# Side-chain replacements in a nanobody against a SpoVG family protein

The target is a SpoVG family protein from Chakrabartyella piscis, and the sequence shown may be a single domain of it. The site combines a long, charged helical stretch with a neighboring loop and strand.

Target sequence: MKIDVKIGDIRENANPKAYATAVLDNCFVVSGIRILNGKHGDFVAMPSYKNSKGEYTDYCHPITKEFKKEFNSAILEAFEQKQLQSLEHEEAPNWSQQQTM

The binder is a 124-residue nanobody (VHH). Residues are numbered sequentially along each chain, not by an antibody scheme.

Starting binder: EVQLVESGGGLVQPGGSLRLSCAASGRLSSSSTMGWYRQAPGKGRELVAGIRLSNGYTGYADSVKGRFTISRDNAKNTLYLQMNSLRPEDTAVYYCAFIGTVLPDDEVFLKRYWGQGTLVTVSS

Predicted structure:
């Protein structure tokens, strides 16, 4: 399955650190994905609501363990890459120009 | 668990050079990123330079581009920051960081590991 991720503005010292949008196979979008910081590091939280018992319930989520790892890893990889790209926005032409021919 | 130990900080005159080292130990992944952050007095921590371990791709903040060089020694799991043409505004505590994926209980996390920091003072 193709997963295309867009990471919003990063707030390093806030929680959530960022919001994300994922497009699945160019035909389905999941928005309102949050990247949160917890005691084990940054993790993905699906869009959710708080039910009448005060518990969070996901509007949508991966249903297989394997896809959950794939989906969450894609989100976190995009998040890490955007953090690094914020440093590189001016110097990217060196290698890219040589490879576009 | 990953442990990071910085060294090489000190007092240097403007225009001088320093080389920071960061020894990394523990479980490292080739798909991870390492970097140098700095925190000047009264300011937030900022990412100065980064290197992606899988392909060696590097990036630099505008304020240090052309003066600082990040590199690593794969055999020793050591990250370096060569700092040339130092300025008083480079004065800060410099932190090594490792950013990697961990899977506690099969849940995916992006964890940042920090060193203790090494002080660089550029006195005018």
């Amino acid at each position: 399955m193709k997963i295309d991720v867009k990471i919003g503005d990063i707030r390093e010292n806030a929680n959530p650190k960022a919001y994300a949008t994922a497009v699945l196979d160019n035909c389905f979008v999941v928005s309102g994905i949050r990247i949160l910081n917890g005691k084990h590091g940054d993790f993905v939280a699906m869009p959710s609501y708080k039910n009448s018992k005060g518990e969070y319930t996901d509007y949508c989520h991966p249903i297989t363990k394997e896809f959950k790892k794939e989906f969450n890893s894609a989100i976190l990889e995009a998040f890490e890459q955007k953090q690094l790209q914020s440093l590189e926005h001016e110097e990217a032409p060196n290698w890219s120009q040589q490879q576009t021919m | 668990e990953v442990q990071l130990v910085e060294s090489g900080g000190g007092l240097v005159q403007p225009g001088g050079s320093l080389r920071l080292s960061c020894a990394a130990s523990g479980r490292l992944s080739s798909s991870s990123t390492m970097g140098w952050y700095r925190q000047a007095p009264g300011k937030g921590r900022e990412l100065v330079a980064g290197i992606r371990l899988s392909n060696g791709y590097t990036g630099y903040a505008d304020s240090v581009k052309g003066r600082f060089t990040i590199s690593r020694d794969n055999a020793k799991n050591t990250l370096y920051l060569q700092m040339n043409s130092l300025r008083p505004e480079d004065t800060a505590v410099y932190y090594c960081a490792f950013i990697g994926t961990v899977l506690p209980d099969d849940e995916v996390f992006l964890k940042r590991y920090w060193g203790q920091g090494t002080l660089v003072t550029v006195s005018s």

All structures and outcomes here are computed predictions, unverified by measurement. Every replacement is in the binder, and each variant is built on and compared with the incumbent, the best design up to that point.

At the start, the binder's CDR3 loop lies against the target's H40–F43 segment and its helix from K69 to Q83. CDR1 reaches target E80, while CDR2 and the framework meet target E88 and L87.

## Variant 1: T33→K/Y57→R/L110→K

Binder T33 hydrogen-bonds to target E80, and binder Y57 to target E88. Binder L110 lies against target L76, F79 and E80 and shares a backbone hydrogen bond with target D42.

The predicted change in binding is a large decrease, and no reliable binding geometry emerges. Positive charges might seem to suit the target's glutamates, but lysine at 110 would put a charge against a hydrophobic patch. That is a plausible cause, though the other replacements may contribute.

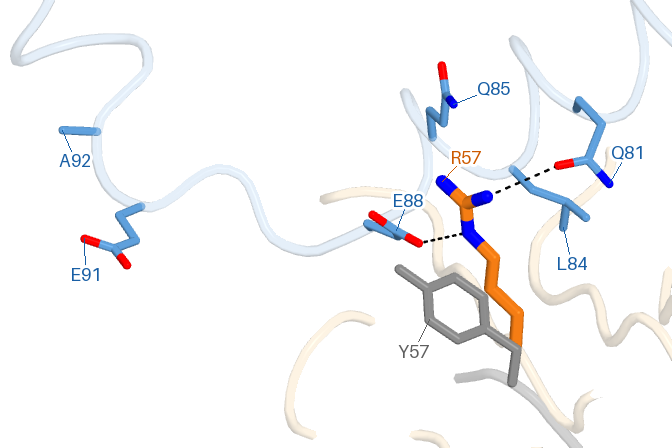
Binder Y57→R near target Q81, L84, Q85 and E88, with the old side chain in gray, the new one in orange and target residues in blue. The close-ups each come from a single predicted structure, whose polar contacts are dashed; the text counts only contacts that most of the models share.

## Variant 2: I99→V/K111→R

In CDR3, I99 rests against target E80, and K111 only grazes target H40 and G41.

The pair is a predicted gain for binding and is carried forward. Binder V99 keeps the E80 contact. Binder R111 lies against target H40 and hydrogen-bonds to both its side chain and its backbone. Arginine's flat, donor-rich tip may suit this loop, although its effect is not separated from that of V99.

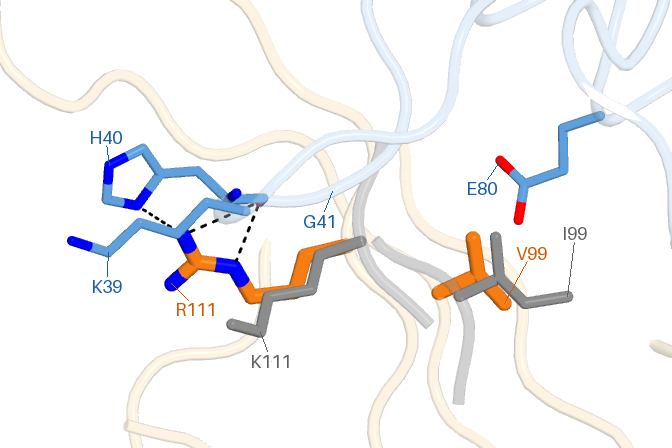
Binder K111→R and I99→V with target K39, H40, G41 and E80.

## Variant 3: S31→L/G56→Y/F109→I

S31 in CDR1 brushes target E80, and G56 in CDR2 has no consistent partner. F109 in CDR3 sits against target H40, G41 and F43.

If these replacements go ahead, the incumbent is expected to remain the better binder. The variant cannot be placed on the target with confidence. Isoleucine may fail to cover the surface that the phenyl ring does, or the added bulk at 31 and 56 may disturb those loops.

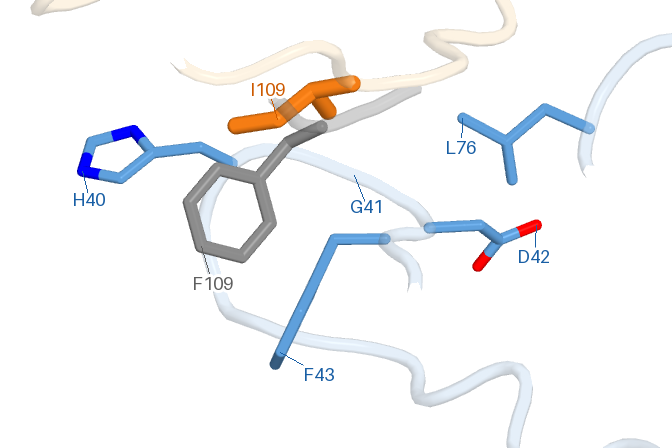
Binder F109→I with target H40, G41, D42, F43 and L76.

## Variant 4: I51→L/T58→I/V108→G

In CDR2, I51 makes no lasting target contact and T58 skims target E88. V108 in CDR3 nests against target K69, N72, S73 and L76.

Modelled binding shows a large decrease, and the complex is left uncertain. Glycine removes the side chain that fits against the helix and makes CDR3 more flexible, which is a likely but untested explanation.

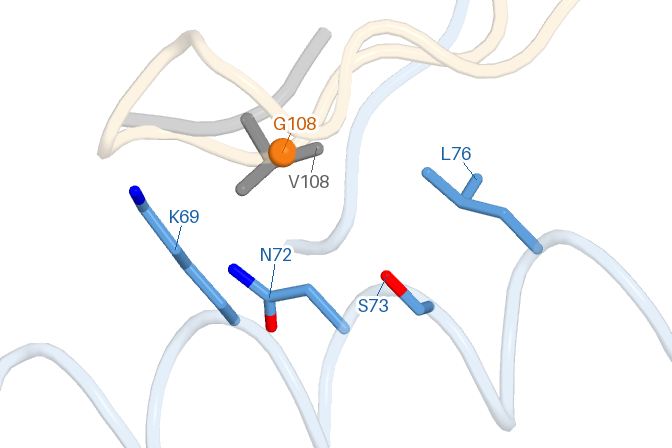
Binder V108→G with target K69, N72, S73 and L76.

## Variant 5: G56→Y/T58→S/R112→S

Binder G56 has no regular partner, and binder T58 is at the edge of target E88. R112 in CDR3 hydrogen-bonds to target Q83.

The set is a large predicted loss for binding, with no dependable arrangement on the target. Serine is probably too short to reach Q83. Tyrosine at 56, shared with variant 3, is also suspect, since glycine can adopt turn conformations that other residues resist.

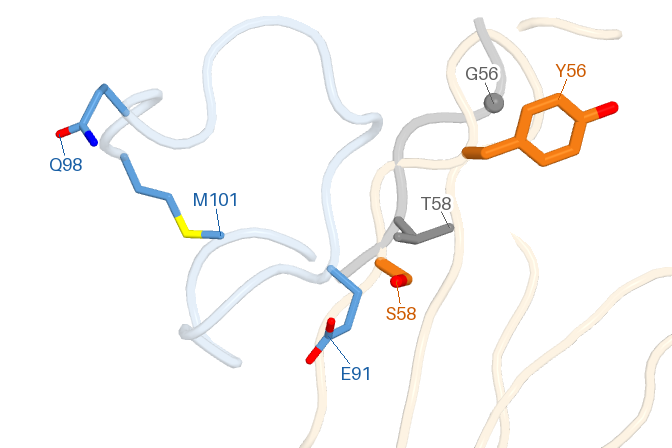
Binder T58→S and G56→Y with target E91, Q98 and M101.

## Variant 6: R52→W/Y57→F/R111→K

In the incumbent's CDR2, R52 leans on target Q81, and Y57 only brushes target L84. Binder R111 hydrogen-bonds to target H40.

With these replacements, the incumbent is predicted to stay ahead. No trustworthy placement results, so the cause is unresolved. The variant makes CDR2 less polar beside a largely polar surface and also restores the lysine that made little contact with H40.

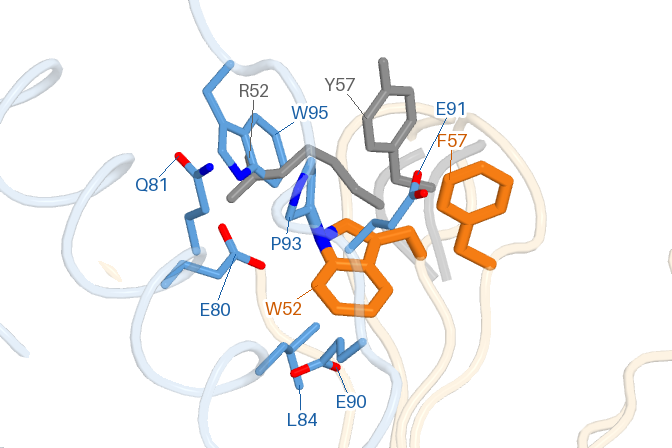
Binder R52→W and Y57→F near target E80, Q81, L84, E90 and W95.

## Variant 7: S31→N/E107→D/R112→T

Binder S31 lightly meets target E80. In CDR3, E107 forms a salt bridge with target K68, and R112 a hydrogen bond with target Q83.

The computed effect on binding is a decrease, and the binder's position is again uncertain. Aspartate keeps the charge at 107 with less reach, and threonine is much shorter than arginine. Either could break a polar link to the helix.

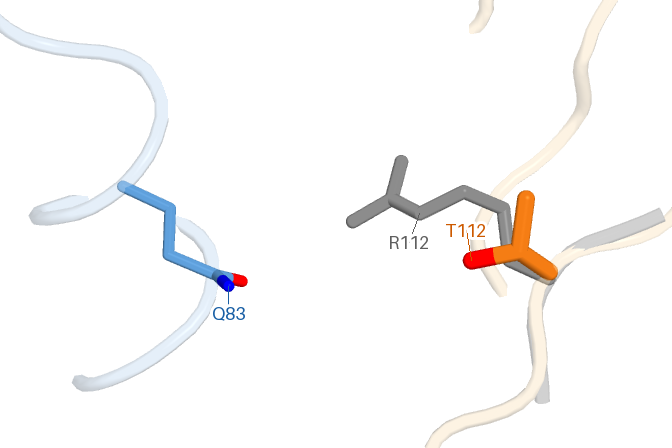
Binder R112→T with target Q83.

## Variant 8: S31→A/P104→S/E107→W

Binder S31 grazes target E80, binder P104 rests on target H40, and binder E107 pairs with target K68.

The combination is a predicted loss for binding. Neither A31 nor S104 keeps a stable contact, and W107 lies against target F43 instead. Binder L103 gains contact with target K69, but binder D106 loses its salt bridge there. The new packing apparently does not repay the lost charge pairs and H40 contact.

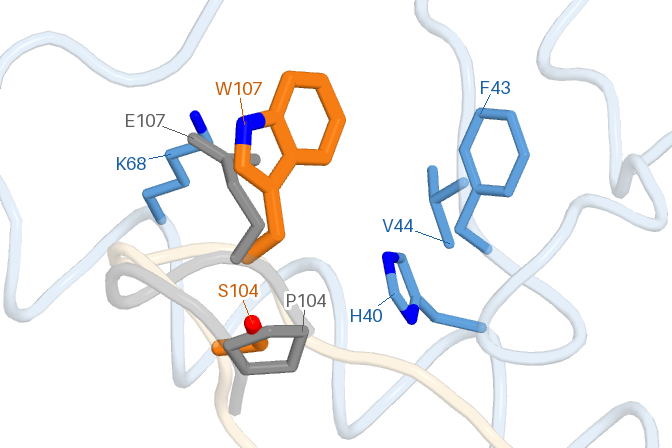
Binder E107→W and P104→S with target H40, F43, V44 and K68.

## Variant 9: G100→T/T101→V/P104→I

All three positions are in CDR3. G100 and T101 have no persistent target contact, and P104 lies against target H40.

If these replacements go ahead, the incumbent is expected to be outperformed, so they are carried forward. Binder I104 keeps the H40 contact, T100 skims target E80, and V101 skims target S73, L76 and E77. Binder Y57 gains contact with target Q85 and binder L103 with target K69, while binder F109 leaves target G41. The new residues add little direct contact, so their beta-branched side chains may act by shaping the loop.

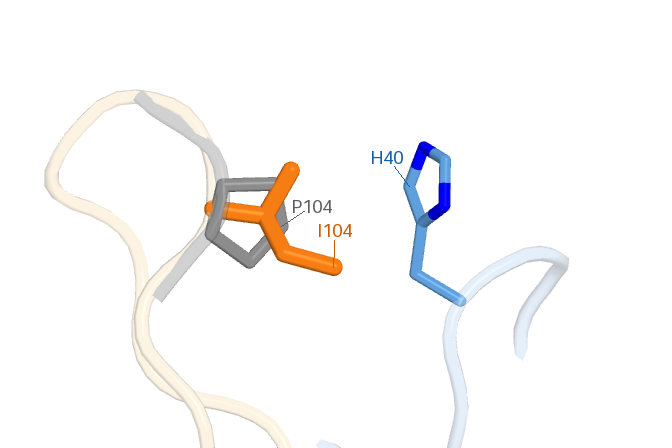
Binder P104→I with target H40.

## Variant 10: Y57→W/G59→S/F109→L

In CDR2, Y57 now rests on target L84 and Q85, and G59 brushes target L84, L87 and E88. Binder F109 contacts target H40 and F43.

The predicted change in binding is a decrease. Binder S59 gains a hydrogen bond to the backbone of target L84, but W57 only grazes that residue, and L109 keeps H40 without F43. Binder I104 loses target H40, binder R111 loses a hydrogen bond to it, and binder E107 loses its salt bridge to target K68. As in variant 3, the ring at 109 may be needed to seat CDR3.

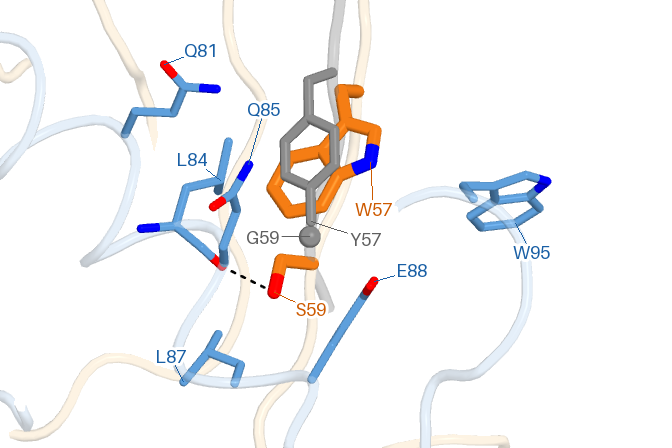
Binder Y57→W and G59→S with target Q81, L84, Q85, L87 and E88.

## Variant 11: V101→G/E107→K

Binder V101 lightly contacts target S73, L76 and E77, and binder E107 is paired with target K68.

These replacements are a modelled loss for binding. The binder sits differently, with G101 grazing target K69 and S73, and K107 lying against target F43. Reversing the charge next to K68 probably discourages the earlier arrangement, and glycine may loosen the loop.

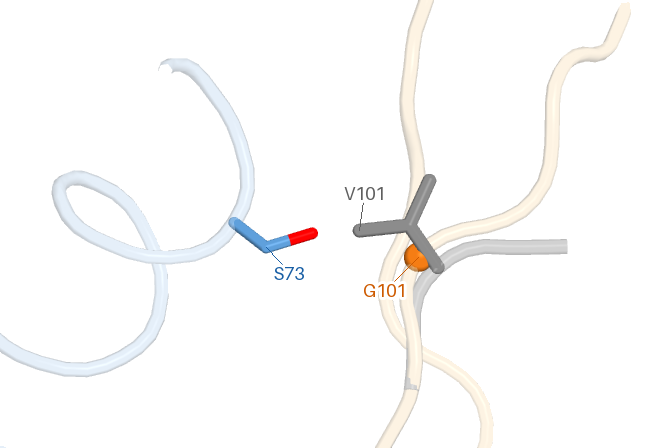
Binder V101→G with target S73, the old binder overlaid on the new pose.

## Variant 12: V99→K/R111→Q

Binder V99 lies against target E80. Binder R111 hydrogen-bonds to the side chain and backbone of target H40.

With this pair in place, the incumbent is predicted to remain the better binder. K99 keeps the E80 contact and hydrogen-bonds to target Q83. Q111 stays against H40 but keeps only the backbone bond. Binder R112 loses its bond to Q83 and its salt bridge with target D42, and also moves away from the like-charged target K17. K99 may be displacing R112, making its new bond a poor trade.

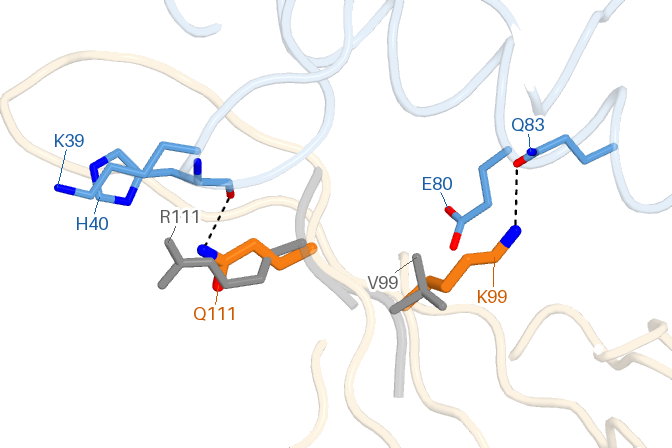
Binder R111→Q and V99→K with target K39, H40, E80 and Q83.

## Variant 13: S32→G/N55→D/L103→D

S32 in CDR1 brushes target E80, and N55 in CDR2 has no stable partner. L103 in CDR3 rests against target K69.

The computed effect on binding is an increase, and the variant becomes the incumbent. G32 and D55 remain peripheral, while D103 forms a salt bridge with K69. Binder T58 and Y60 gain backbone hydrogen bonds with target H89 and E88, and binder F109 regains target G41. Binder R52 loses a salt bridge with target E80, and binder V108 leaves target S73. An acid plausibly suits this lysine-rich part of the helix, but the other changes may share the credit.

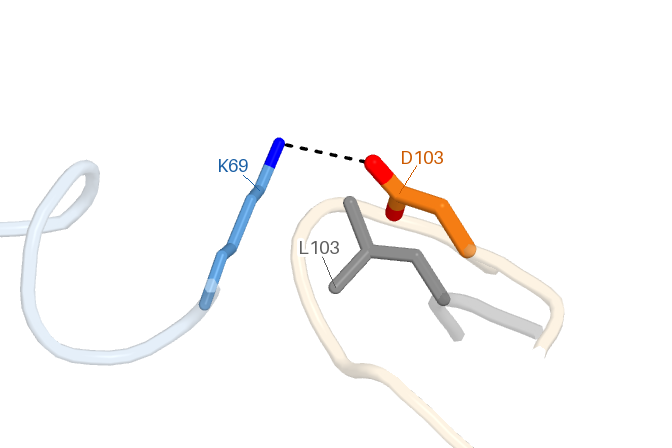
Binder L103→D with target K69, the old binder overlaid on the new pose.

## Variant 14: I104→F/D106→S/F109→K

In CDR3, I104 contacts target H40, D106 forms salt bridges with target K65 and K69, and F109 covers target H40, G41 and F43.

The set is a predicted loss for binding. F104 keeps H40, but S106 has no lasting contact, and K109 touches G41 and F43 without H40. Binder R111 also loses a hydrogen bond to H40. The missing acid and the missing ring at 109 are both plausible causes.

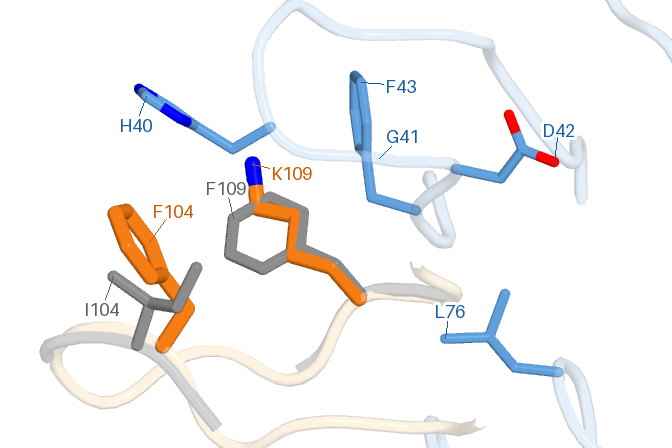
Binder F109→K and I104→F with target H40, G41, D42, F43 and L76.

## Variant 15: R52→T/D55→V/V101→Y

Binder R52 now only skims target Q81, L84 and Q85, and binder D55 has no regular partner. Binder V101 brushes target S73, L76 and E77.

If these replacements go ahead, the incumbent is expected to be by far the better binder. T52 has no steady partner, and V55 grazes target Q98. Y101 lies against L76 and E77 and hydrogen-bonds to the E77 backbone, while binder V108 gains target L76. Binder Y57 trades target L84 and H89 for W95, and binder D106 no longer rests against target K69. These contacts do not readily explain so large a drop.

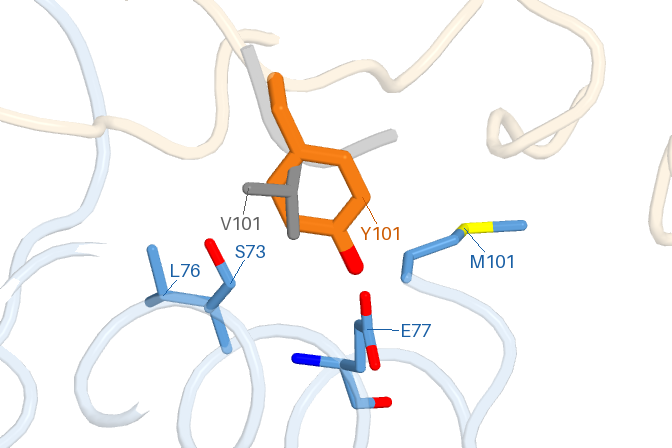
Binder V101→Y with target S73, L76, E77 and M101.

## Variant 16: V99→T/D103→T/R111→K

Binder V99 rests on target E80, binder D103 pairs with target K69, and binder R111 hydrogen-bonds to target H40.

Predicted binding is essentially unchanged, and the incumbent is retained. T99 keeps E80, T103 only grazes K69, and K111 only grazes target H40 and G41. Binder R112 gains a salt bridge with E80, which may offset the losses. Neither D103 nor R111 therefore appears indispensable.

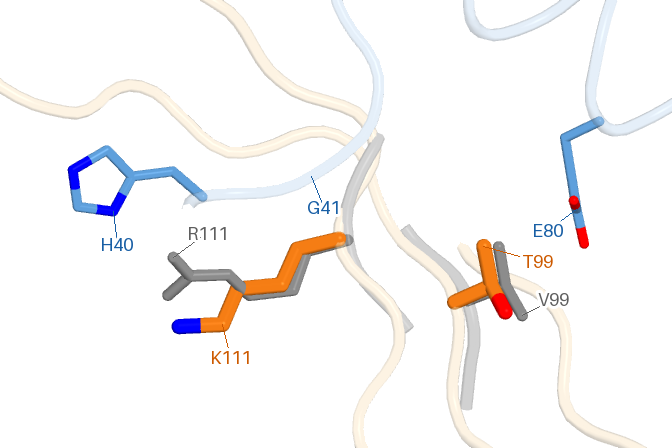
Binder R111→K and V99→T with target H40, G41 and E80.

## The resulting design

The best design is variant 13, which accumulates S32→G/N55→D/I99→V/G100→T/T101→V/L103→D/P104→I/K111→R. It is predicted to bind far better than the starting nanobody, with moderate confidence in the modelled interface.

Final binder: EVQLVESGGGLVQPGGSLRLSCAASGRLSSSGTMGWYRQAPGKGRELVAGIRLSDGYTGYADSVKGRFTISRDNAKNTLYLQMNSLRPEDTAVYYCAFVTVVDIDDEVFLRRYWGQGTLVTVSS

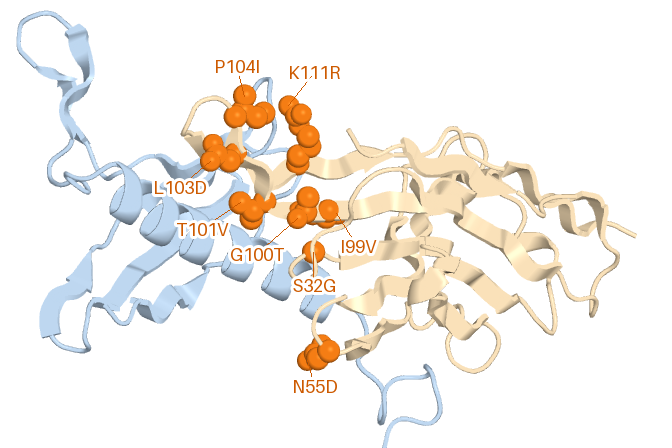
The whole final complex, with the target in pale blue, the binder in pale orange and side chains that differ from the start as orange spheres.

## What the predictions favor against this target

CDR3 carries most of the interface, though no replacement was tested alone. The predictions favor acids facing the target's lysines: binder D106 at K65 and K69, and binder E107 at K68. Binder D103 adds a more dispensable link to K69.

They also favor a nonpolar center, with binder V108 against the helix, F109 against target H40 and F43, I104 against H40, and L110 against target L76 and F79. The backbone at 110 pairs with target D42. Binder R112 supplies a long, positive side chain for target D42 and Q83. Arginine at 111 suits H40, although lysine can be tolerated, and a compact, beta-branched residue serves at 99.

Outside CDR3, binder T33 hydrogen-bonds to target E80, and binder Y57 covers target L84 and H89. The backbone of binder T58 and Y60 engages target H89 and E88, and the binder's own K65 pairs with E88.

The predictions argue against removing the acids at 106 and 107, replacing the ring at 109, shortening R112, or introducing glycine at 108, tyrosine at 56 or lysine at 99 or 110. A new contact seems to offer little when it displaces those that already seat CDR3.